Side chains at the interface of a minibinder and a HicB-like antitoxin

The surface this binder covers has two parts: a helical face with exposed hydrophobic side chains, and a glycine-rich loop running into a strand. It belongs to a protein containing a HicB-like antitoxin domain of a toxin-antitoxin system.

Target sequence: MLKSYPVIFHKEEEGYWVEFPEFGGGTQGEDLEEAMKNARQMLESVLASYLDEGLVLPISSDIQKISVEDGFATMIQADPSPYLKNNKAIRKNVTVPEWLIRLADRDRVNYSEVLTKALEKKLQL

Starting binder, 82 residues: DIEAFRKVFERYLEKQLSLFAKKFGLSDKKKQEIFDEVLKMVPKGDLAEAIRPKGKSLIIKTQNGNVYEVNKDDNFIVKKIK

Predicted complex (target, then binder):
Amino acid sequence: MLKSYPVIFHKEEEGYWVEFPEFGGGTQGEDLEEAMKNARQMLESVLASYLDEGLVLPISSDIQKISVEDGFATMIQADPSPYLKNNKAIRKNVTVPEWLIRLADRDRVNYSEVLTKALEKKLQL
Amino acid sequence: DIEAFRKVFERYLEKQLSLFAKKFGLSDKKKQEIFDEVLKMVPKGDLAEAIRPKGKSLIIKTQNGNVYEVNKDDNFIVKKIK
Repeated sequence: MLKSYPVIFHKEEEGYWVEFPEFGGGTQGEDLEEAMKNARQMLESVLASYLDEGLVLPISSDIQKISVEDGFATMIQADPSPYLKNNKAIRKNVTVPEWLIRLADRDRVNYSEVLTKALEKKLQL
Repeated sequence: DIEAFRKVFERYLEKQLSLFAKKFGLSDKKKQEIFDEVLKMVPKGDLAEAIRPKGKSLIIKTQNGNVYEVNKDDNFIVKKIK
């Protein structure tokens, strides 16, 4: 699961600080490479925290509409999946029309896989 | 959901304090003391708006306009500054 959010890099005397407009706060690094690494890791951690708590992820801002007075904005792509704590599969009972189940069984459909992908798409994840 | 956002704040604060502690060579014990004191001072109902590292400080701003600081020059004491 990949999500992209804008971040704002500000050059300081001792490196960079990085601001997360949608999530508040930021991170920092002694140089651009460290700041970028820390920004991705922090974004992954924050996204995982939202998902673990059942919170809706903020809509990613349009980077073209972000006004940066001192610094620059860039998009960072992050995958929160490795950091999810509530990633255990949970059983849910569902009812599906019999005619559809018969077709799915004929084609040996993996119900859990199909349902998971459909939920991710519906939840815009 | 105040409880859910509080847990998000806690995980975010722990990550920020880990980076802060690494920068200034703080022990895990000292990091935990700072973490616990921040959670004591910031009420659950006053949701964190931002956690910002800046120089020798970690700045925490809340939705009610309260501001807290942890600063190296003050021996990392958690202070409400606004």

The binder's first helix lies along target M42, V46, Y50 and L55, while its first strand runs beside target G24 to Q28 and reaches W17. All structures and outcomes here are computed, and none has been checked by experiment. Each step makes one or two replacements in the current lead, the best design up to that point.

1. Is binding lost with F5→W + Y12→M? Result: No, predicted binding gains greatly. On the binder's helix, W5 keeps phenylalanine's contacts with target Y50 and L55 while offering a larger ring. M12 gives up tyrosine's hydrogen bonds to the backbone of target G24 and G26, but adds S45 to its contacts with M42 and V46. Better hydrophobic fit at either site could explain the gain, and both replacements are carried forward.

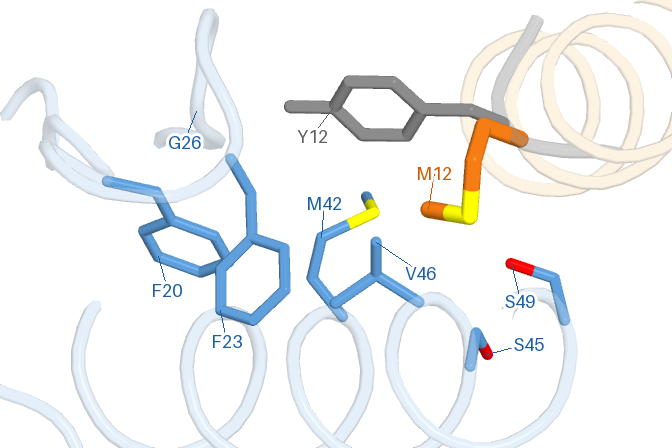
Y12→M near target M42, S45 and V46, with the old side chain gray, the new one orange and target residues blue. Dashes in these pictures mark polar contacts in a single prediction; only those that persist from model to model count as bonds in the text.

2. Does K23→Y + K54→N bring stronger binding than the current lead's? Result: No, modelled binding weakens. Both lysines, one on the helix and one on the strand, only graze target Q28. Y23 rests against target E30, N54 brushes target E12, and binder R52 loses its salt bridge to that glutamate. Removing two positive charges near acidic residues may be the cost.

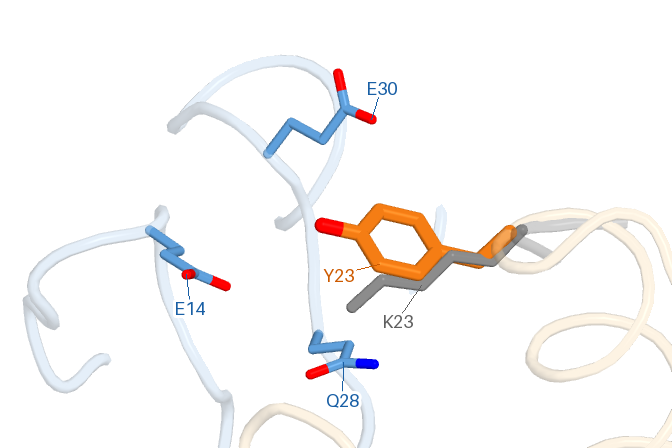
K23→Y beside target E14, Q28 and E30.

3. W5→A + I51→Y: good idea or bad idea for binding? Result: Bad idea; predicted binding drops sharply. Alanine cannot reach target Y50 and L55 as tryptophan does. On the strand, Y51 keeps the backbone hydrogen bond to target G26 and adds contact with G25. The missing ring at position 5 is the likelier cause, though the two effects are not separated.

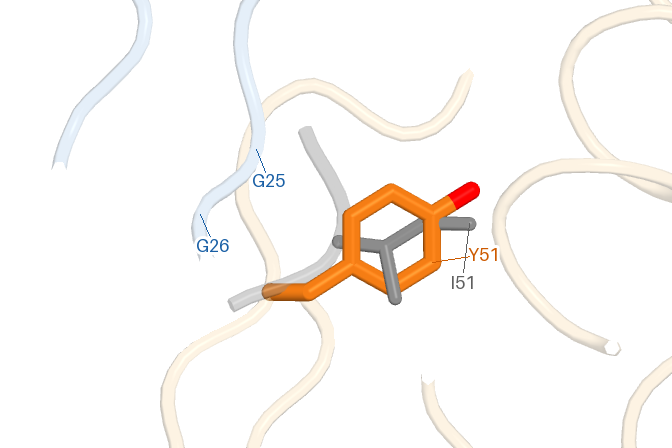
I51→Y beside target G25 and G26.

4. After R52→V, does the binder attach better than before? Result: No, it is predicted to attach less well. This strand arginine lies against target W17 and forms a salt bridge with target E12. Valine still meets the ring but has no charge to offer, suggesting that the charge pair contributes.

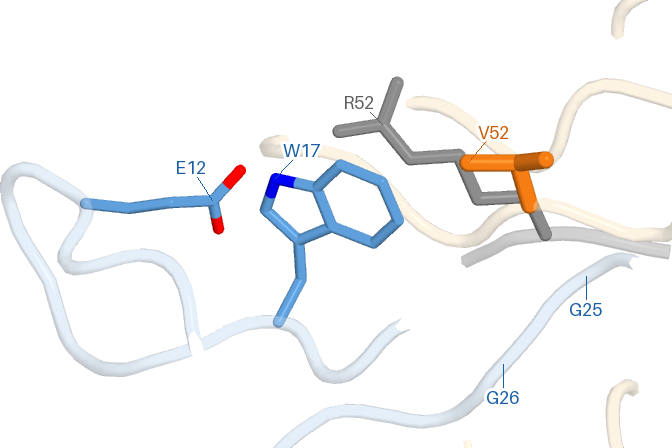
R52→V with target E12, W17, G25 and G26.

5. Does M12→H + P53→I impair binding? Result: No, it improves computed binding. H12 stays against target M42 and V46. I53 gives up proline's contacts with target G26 and T27 but makes a backbone hydrogen bond to Q28, plausibly because it has the amide hydrogen that proline lacks. Binder Q16 also shifts its hydrogen bond from target G26 to T27. Neither replacement can take sole credit, and both enter the current lead.

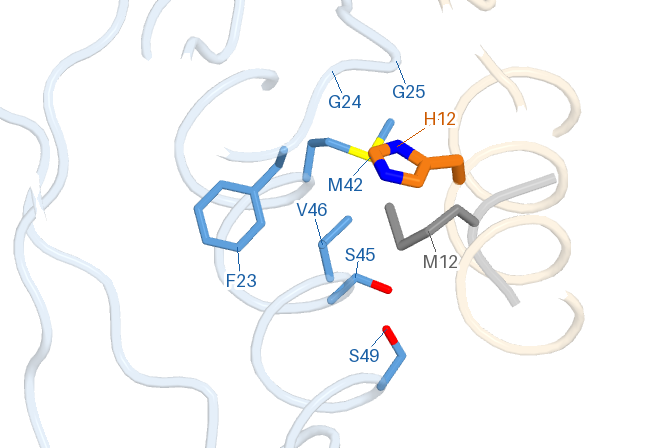
M12→H among target F23, G24, M42 and V46.

6. Is binding lost with A4→S + E49→V? Result: Yes, predicted binding declines steeply, and no reliable bound arrangement emerges. In the current lead, helix residue A4 touches target E53 and L55, and strand residue E49 pairs its backbone with target G25. Serine adds polarity beside a leucine and valine removes a charge, but without a trustworthy structure the cause stays open.

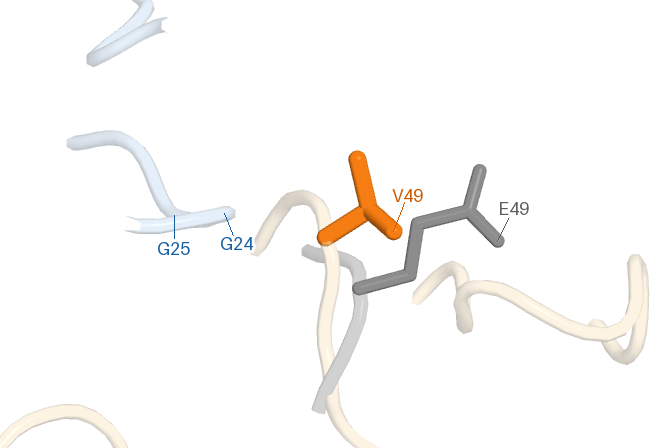
E49→V beside target G24 and G25.

7. Does R11→E bring about stronger binding? Result: No, binding is expected to weaken. On the helix, R11 forms a salt bridge with target D52. Glutamate still touches target S45 and S49 and hydrogen-bonds to S45, but the bridge disappears, as does binder K15's contact with target Q41. A negative charge so near target D52 is probably unwelcome.

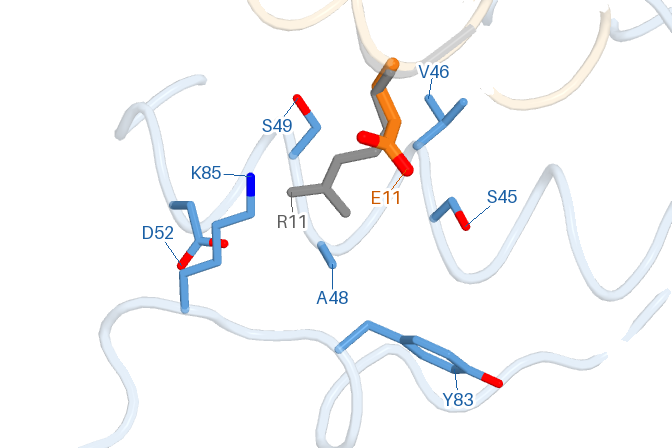
R11→E with target S45, S49, D52 and K85.

8. Is K15→F a good idea or a bad one? Result: Neither, really; predicted binding holds steady. The helix lysine lies along target Q41, M42 and S45, and phenylalanine trades S45 for N38. The ring apparently offers no more than lysine's hydrocarbon stem does, and K15 stays.

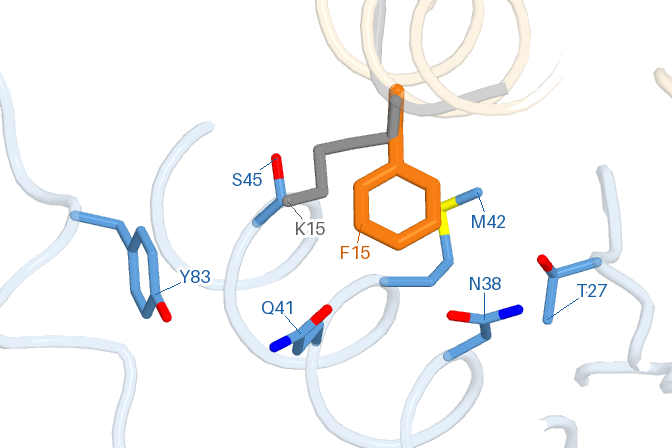
K15→F near target N38, Q41, M42 and S45.

9. Can you say whether the binder attaches better after H12→K? Result: Yes, it attaches better in the prediction. Lysine keeps histidine's contacts with target M42 and V46 and adds a hydrogen bond to the backbone of F23. Its long stem seems to suit the hydrophobic patch while its amine reaches a loop carbonyl. K12 is carried forward.

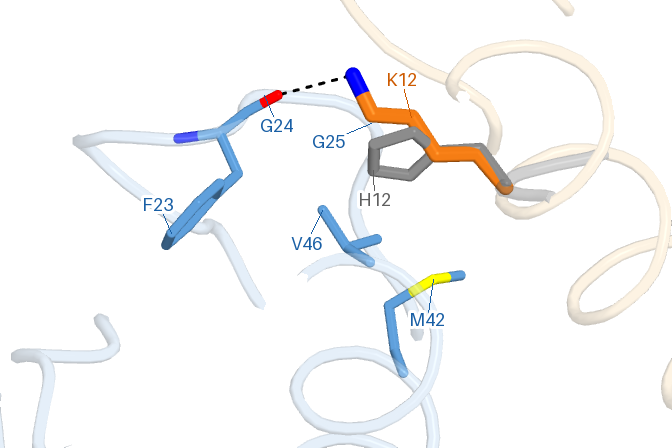
H12→K with target F23, M42 and V46.

10. Does D1→Y + E49→I impair binding? Result: Yes, predicted binding is badly impaired, and the binder cannot be placed with confidence. Beforehand, D1 sits in a loop at the chain's start with no lasting target contact, while E49 bonds backbone to backbone with target G25. Both replacements exchange an acid for a bulky, more hydrophobic group, and this step cannot apportion the blame.

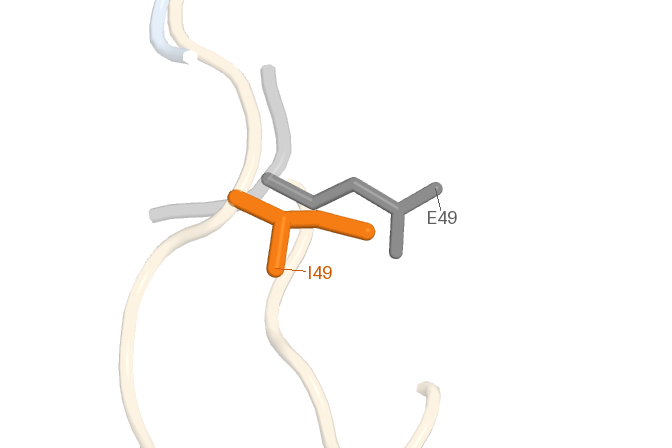
E49→I, with the variant laid onto the earlier design's pose and no target residue close enough to draw.

11. Is binding lost with R11→Y + L19→S? Result: Yes, computed binding falls a long way. Y11 lies against target S45 and S49 but lacks arginine's salt bridge to D52 and its hydrogen bonds to the S45 and Y83 backbones. Farther along the helix, the short S19 loses leucine's contact with target N38. Loosening the helix at two places may account for the size of the fall.

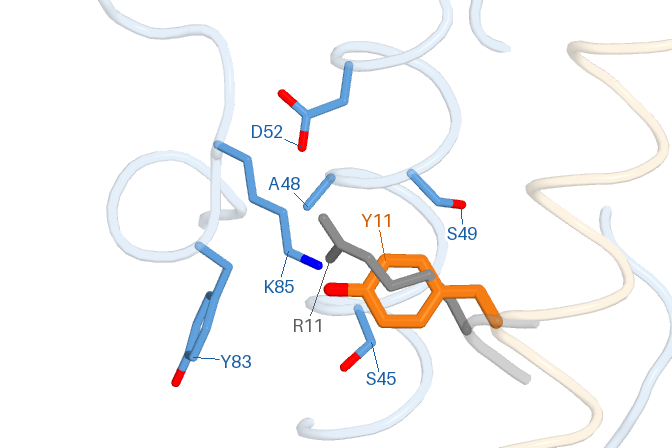
R11→Y among target S45, S49, D52 and Y83.

12. Does V8→A + R11→K give stronger binding than the current lead's? Result: No, modelled binding is far weaker, with no dependable structure for the complex. In the current lead, V8 sits against target Y50 and makes a backbone hydrogen bond to S49, one helical turn from binder R11. Alanine offers less hydrophobic surface and lysine fewer hydrogen-bond donors, so either could matter.

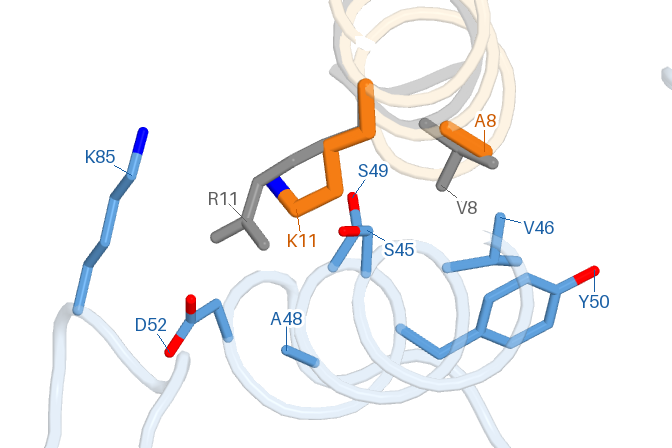
V8→A + R11→K laid onto the earlier design's pose, near target S49, Y50 and D52.

13. What about D1→Y alone: good idea or bad? Result: Bad idea; predicted affinity drops heavily. Neither residue holds a steady contact with the target, so the interface does not explain this. Aspartate might stabilize the start of the helix, but that is conjecture. The loss in step 10 therefore cannot simply be assigned to E49→I.

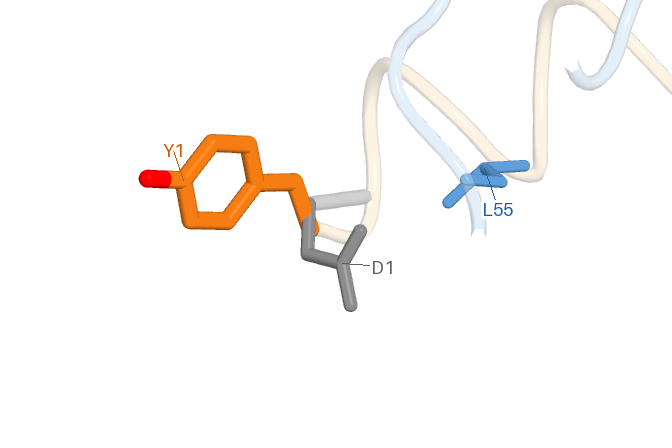
D1→Y with target L55.

14. After K12→R, does the binder attach better? Result: No, it is predicted to attach about as before. Arginine keeps the contacts with target M42 and V46 and the hydrogen bond to the F23 backbone, adding another to G25. Both long, positive side chains seem to fit, and the extra bond brings no evident benefit. K12 stays.

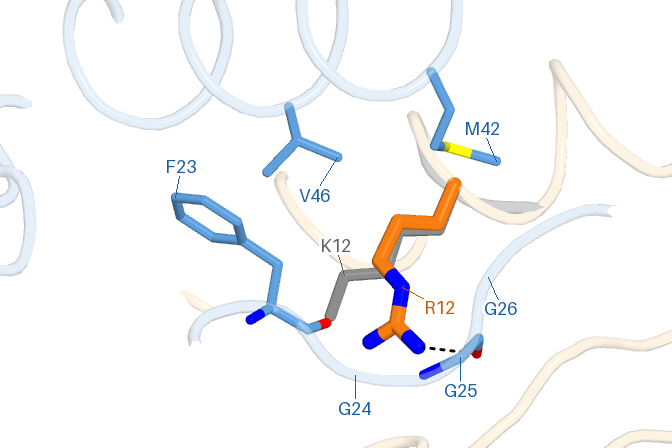
K12→R beside target F23, G25, M42 and V46.

15. Does Q16→E + R52→K impair binding? Result: Yes, computed binding is impaired. On the helix, E16 retains glutamine's hydrogen bonds to target T27 and Q28, and K52 still meets target E12 and W17, so the local contacts explain little. Elsewhere, hydrogen bonds from binder R11 to target S45 and from binder I51 to target G25 vanish, hinting at a shift in how the binder sits.

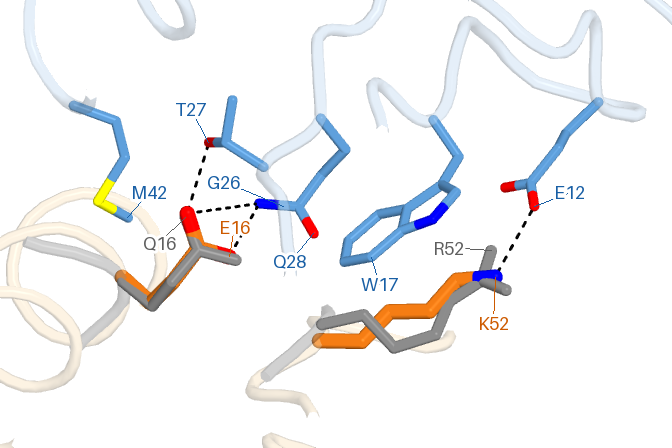
Q16→E + R52→K with target E12, W17, T27 and Q28.

16. Is binding lost with K12→Y + Q16→V? Result: Yes, a large decline is predicted. Y12 exchanges lysine's hydrogen bond to target F23 for bonds to the backbone of G24, G25 and G26. Valine cannot make glutamine's side-chain bonds to target T27 and Q28 and hardly reaches the surface, while binder I51 loses its pairing with target G25. These losses may outweigh the new bonds, or the bulky ring may itself disturb the strand.

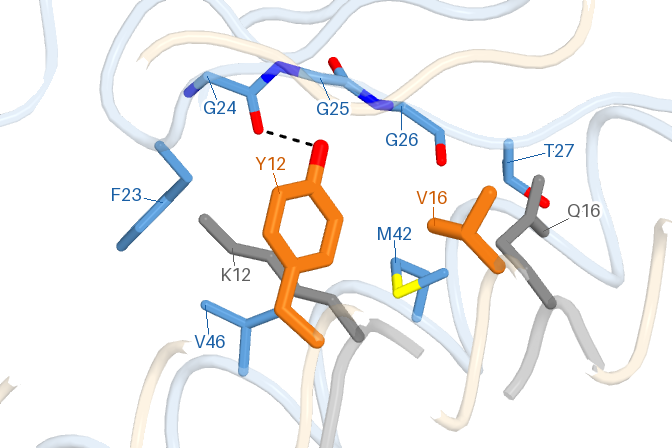
K12→Y + Q16→V near target F23 to T27, M42 and V46.

17. Does W5→F + R52→Y bring about stronger binding? Result: No, predicted binding weakens. F5 meets target Y50 and L55 as tryptophan does, with a smaller ring. Y52 loses the salt bridge to target E12 and only skims W17. That echoes step 4, although the reduced bulk at position 5 may also contribute.

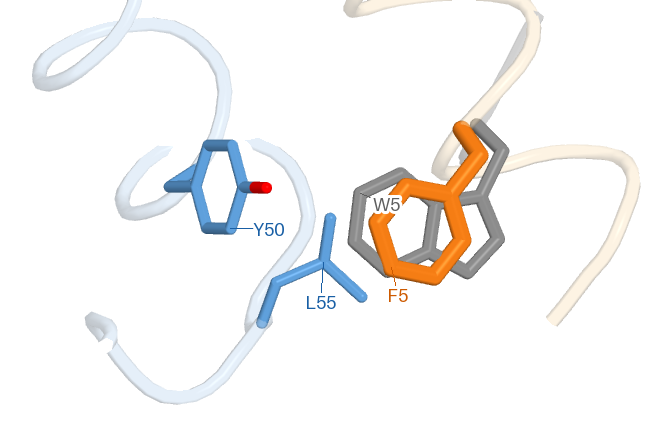
W5→F beside target Y50 and L55.

18. R11→K + I51→S: good idea or bad idea? Result: Neither; modelled binding is about level. K11 touches target S45 but lacks arginine's hydrogen bonds and its salt bridge to D52. S51 loses the backbone bond to target G25. Those interactions appear dispensable in this combination, which casts suspicion on V8→A in step 12. The current lead is unchanged.

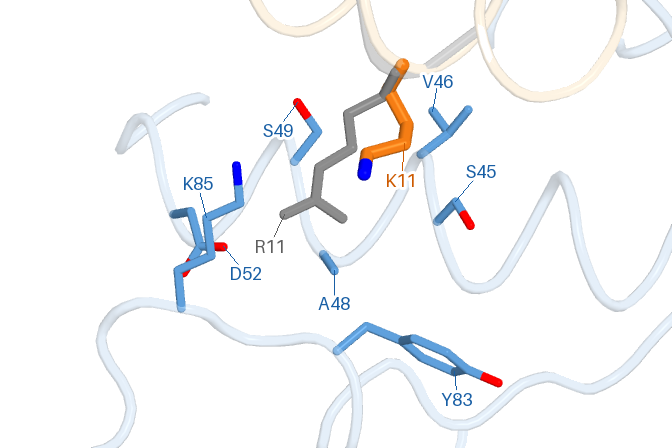
R11→K with target S45, D52, Y83 and K85.

19. Does L19→P + I51→M impair binding? Result: Yes, predicted binding suffers severely. P19 loses leucine's contact with target N38, and binder K12 and K15 lose touch with target M42 and Q41, respectively. M51 keeps the backbone bond to target G25 and also rests against it. Proline, which interrupts a helix's hydrogen bonding, is the more plausible cause, though it is not tested alone.

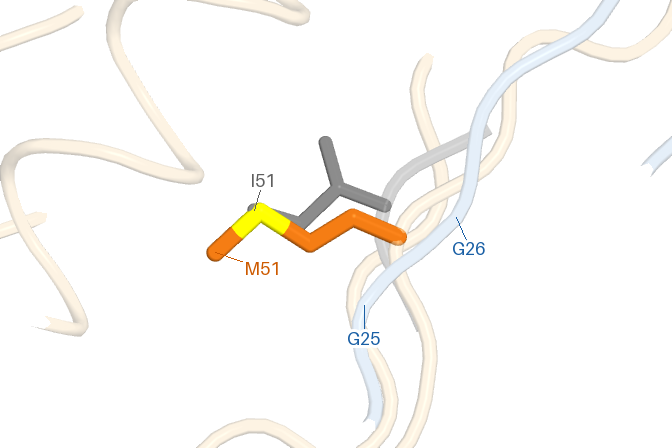
I51→M beside target G25 and G26.

The best design overall is the one from step 9. It differs from the start by F5→W + Y12→K + P53→I and is predicted to bind far better, with a confidently modelled interface.

Final sequence: DIEAWRKVFERKLEKQLSLFAKKFGLSDKKKQEIFDEVLKMVPKGDLAEAIRIKGKSLIIKTQNGNVYEVNKDDNFIVKKIK

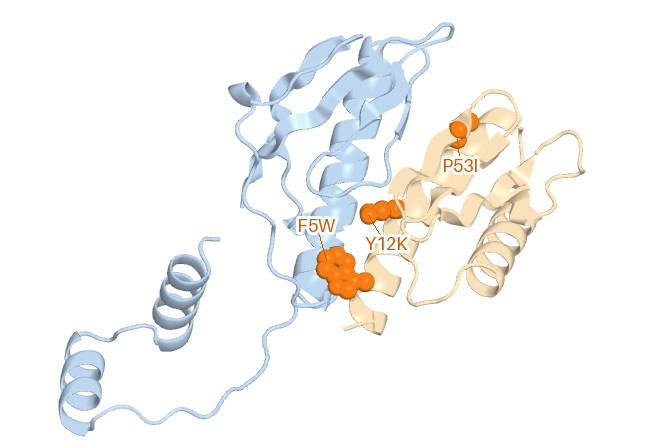
The whole final complex, with the target pale blue, the binder pale orange and the side chains that differ from the start as orange spheres.

So what does this target want from a binder? Along the binder's helix, the predictions favor a large aromatic at position 5 against target Y50 and L55, probably supported by valine at 8. Position 12 suits lysine or arginine, long enough to cross target M42 and V46 and reach the loop backbone. Glutamine at 16 and leucine at 19 look worth keeping, though the evidence comes from paired replacements. Position 11 prefers arginine to glutamate and can accept lysine in at least one setting, while 15 takes lysine or phenylalanine.

Along the binder's strand, the predictions favor arginine at 52, facing target E12 and W17, and probably a residue at 53 whose backbone can bond to target Q28. They argue against an acid at binder position 11, an uncharged residue at 52 and tyrosine at 1. With less certainty, they also discourage alanine at 5 or 8, proline within the helix, and branched hydrophobic residues at 49.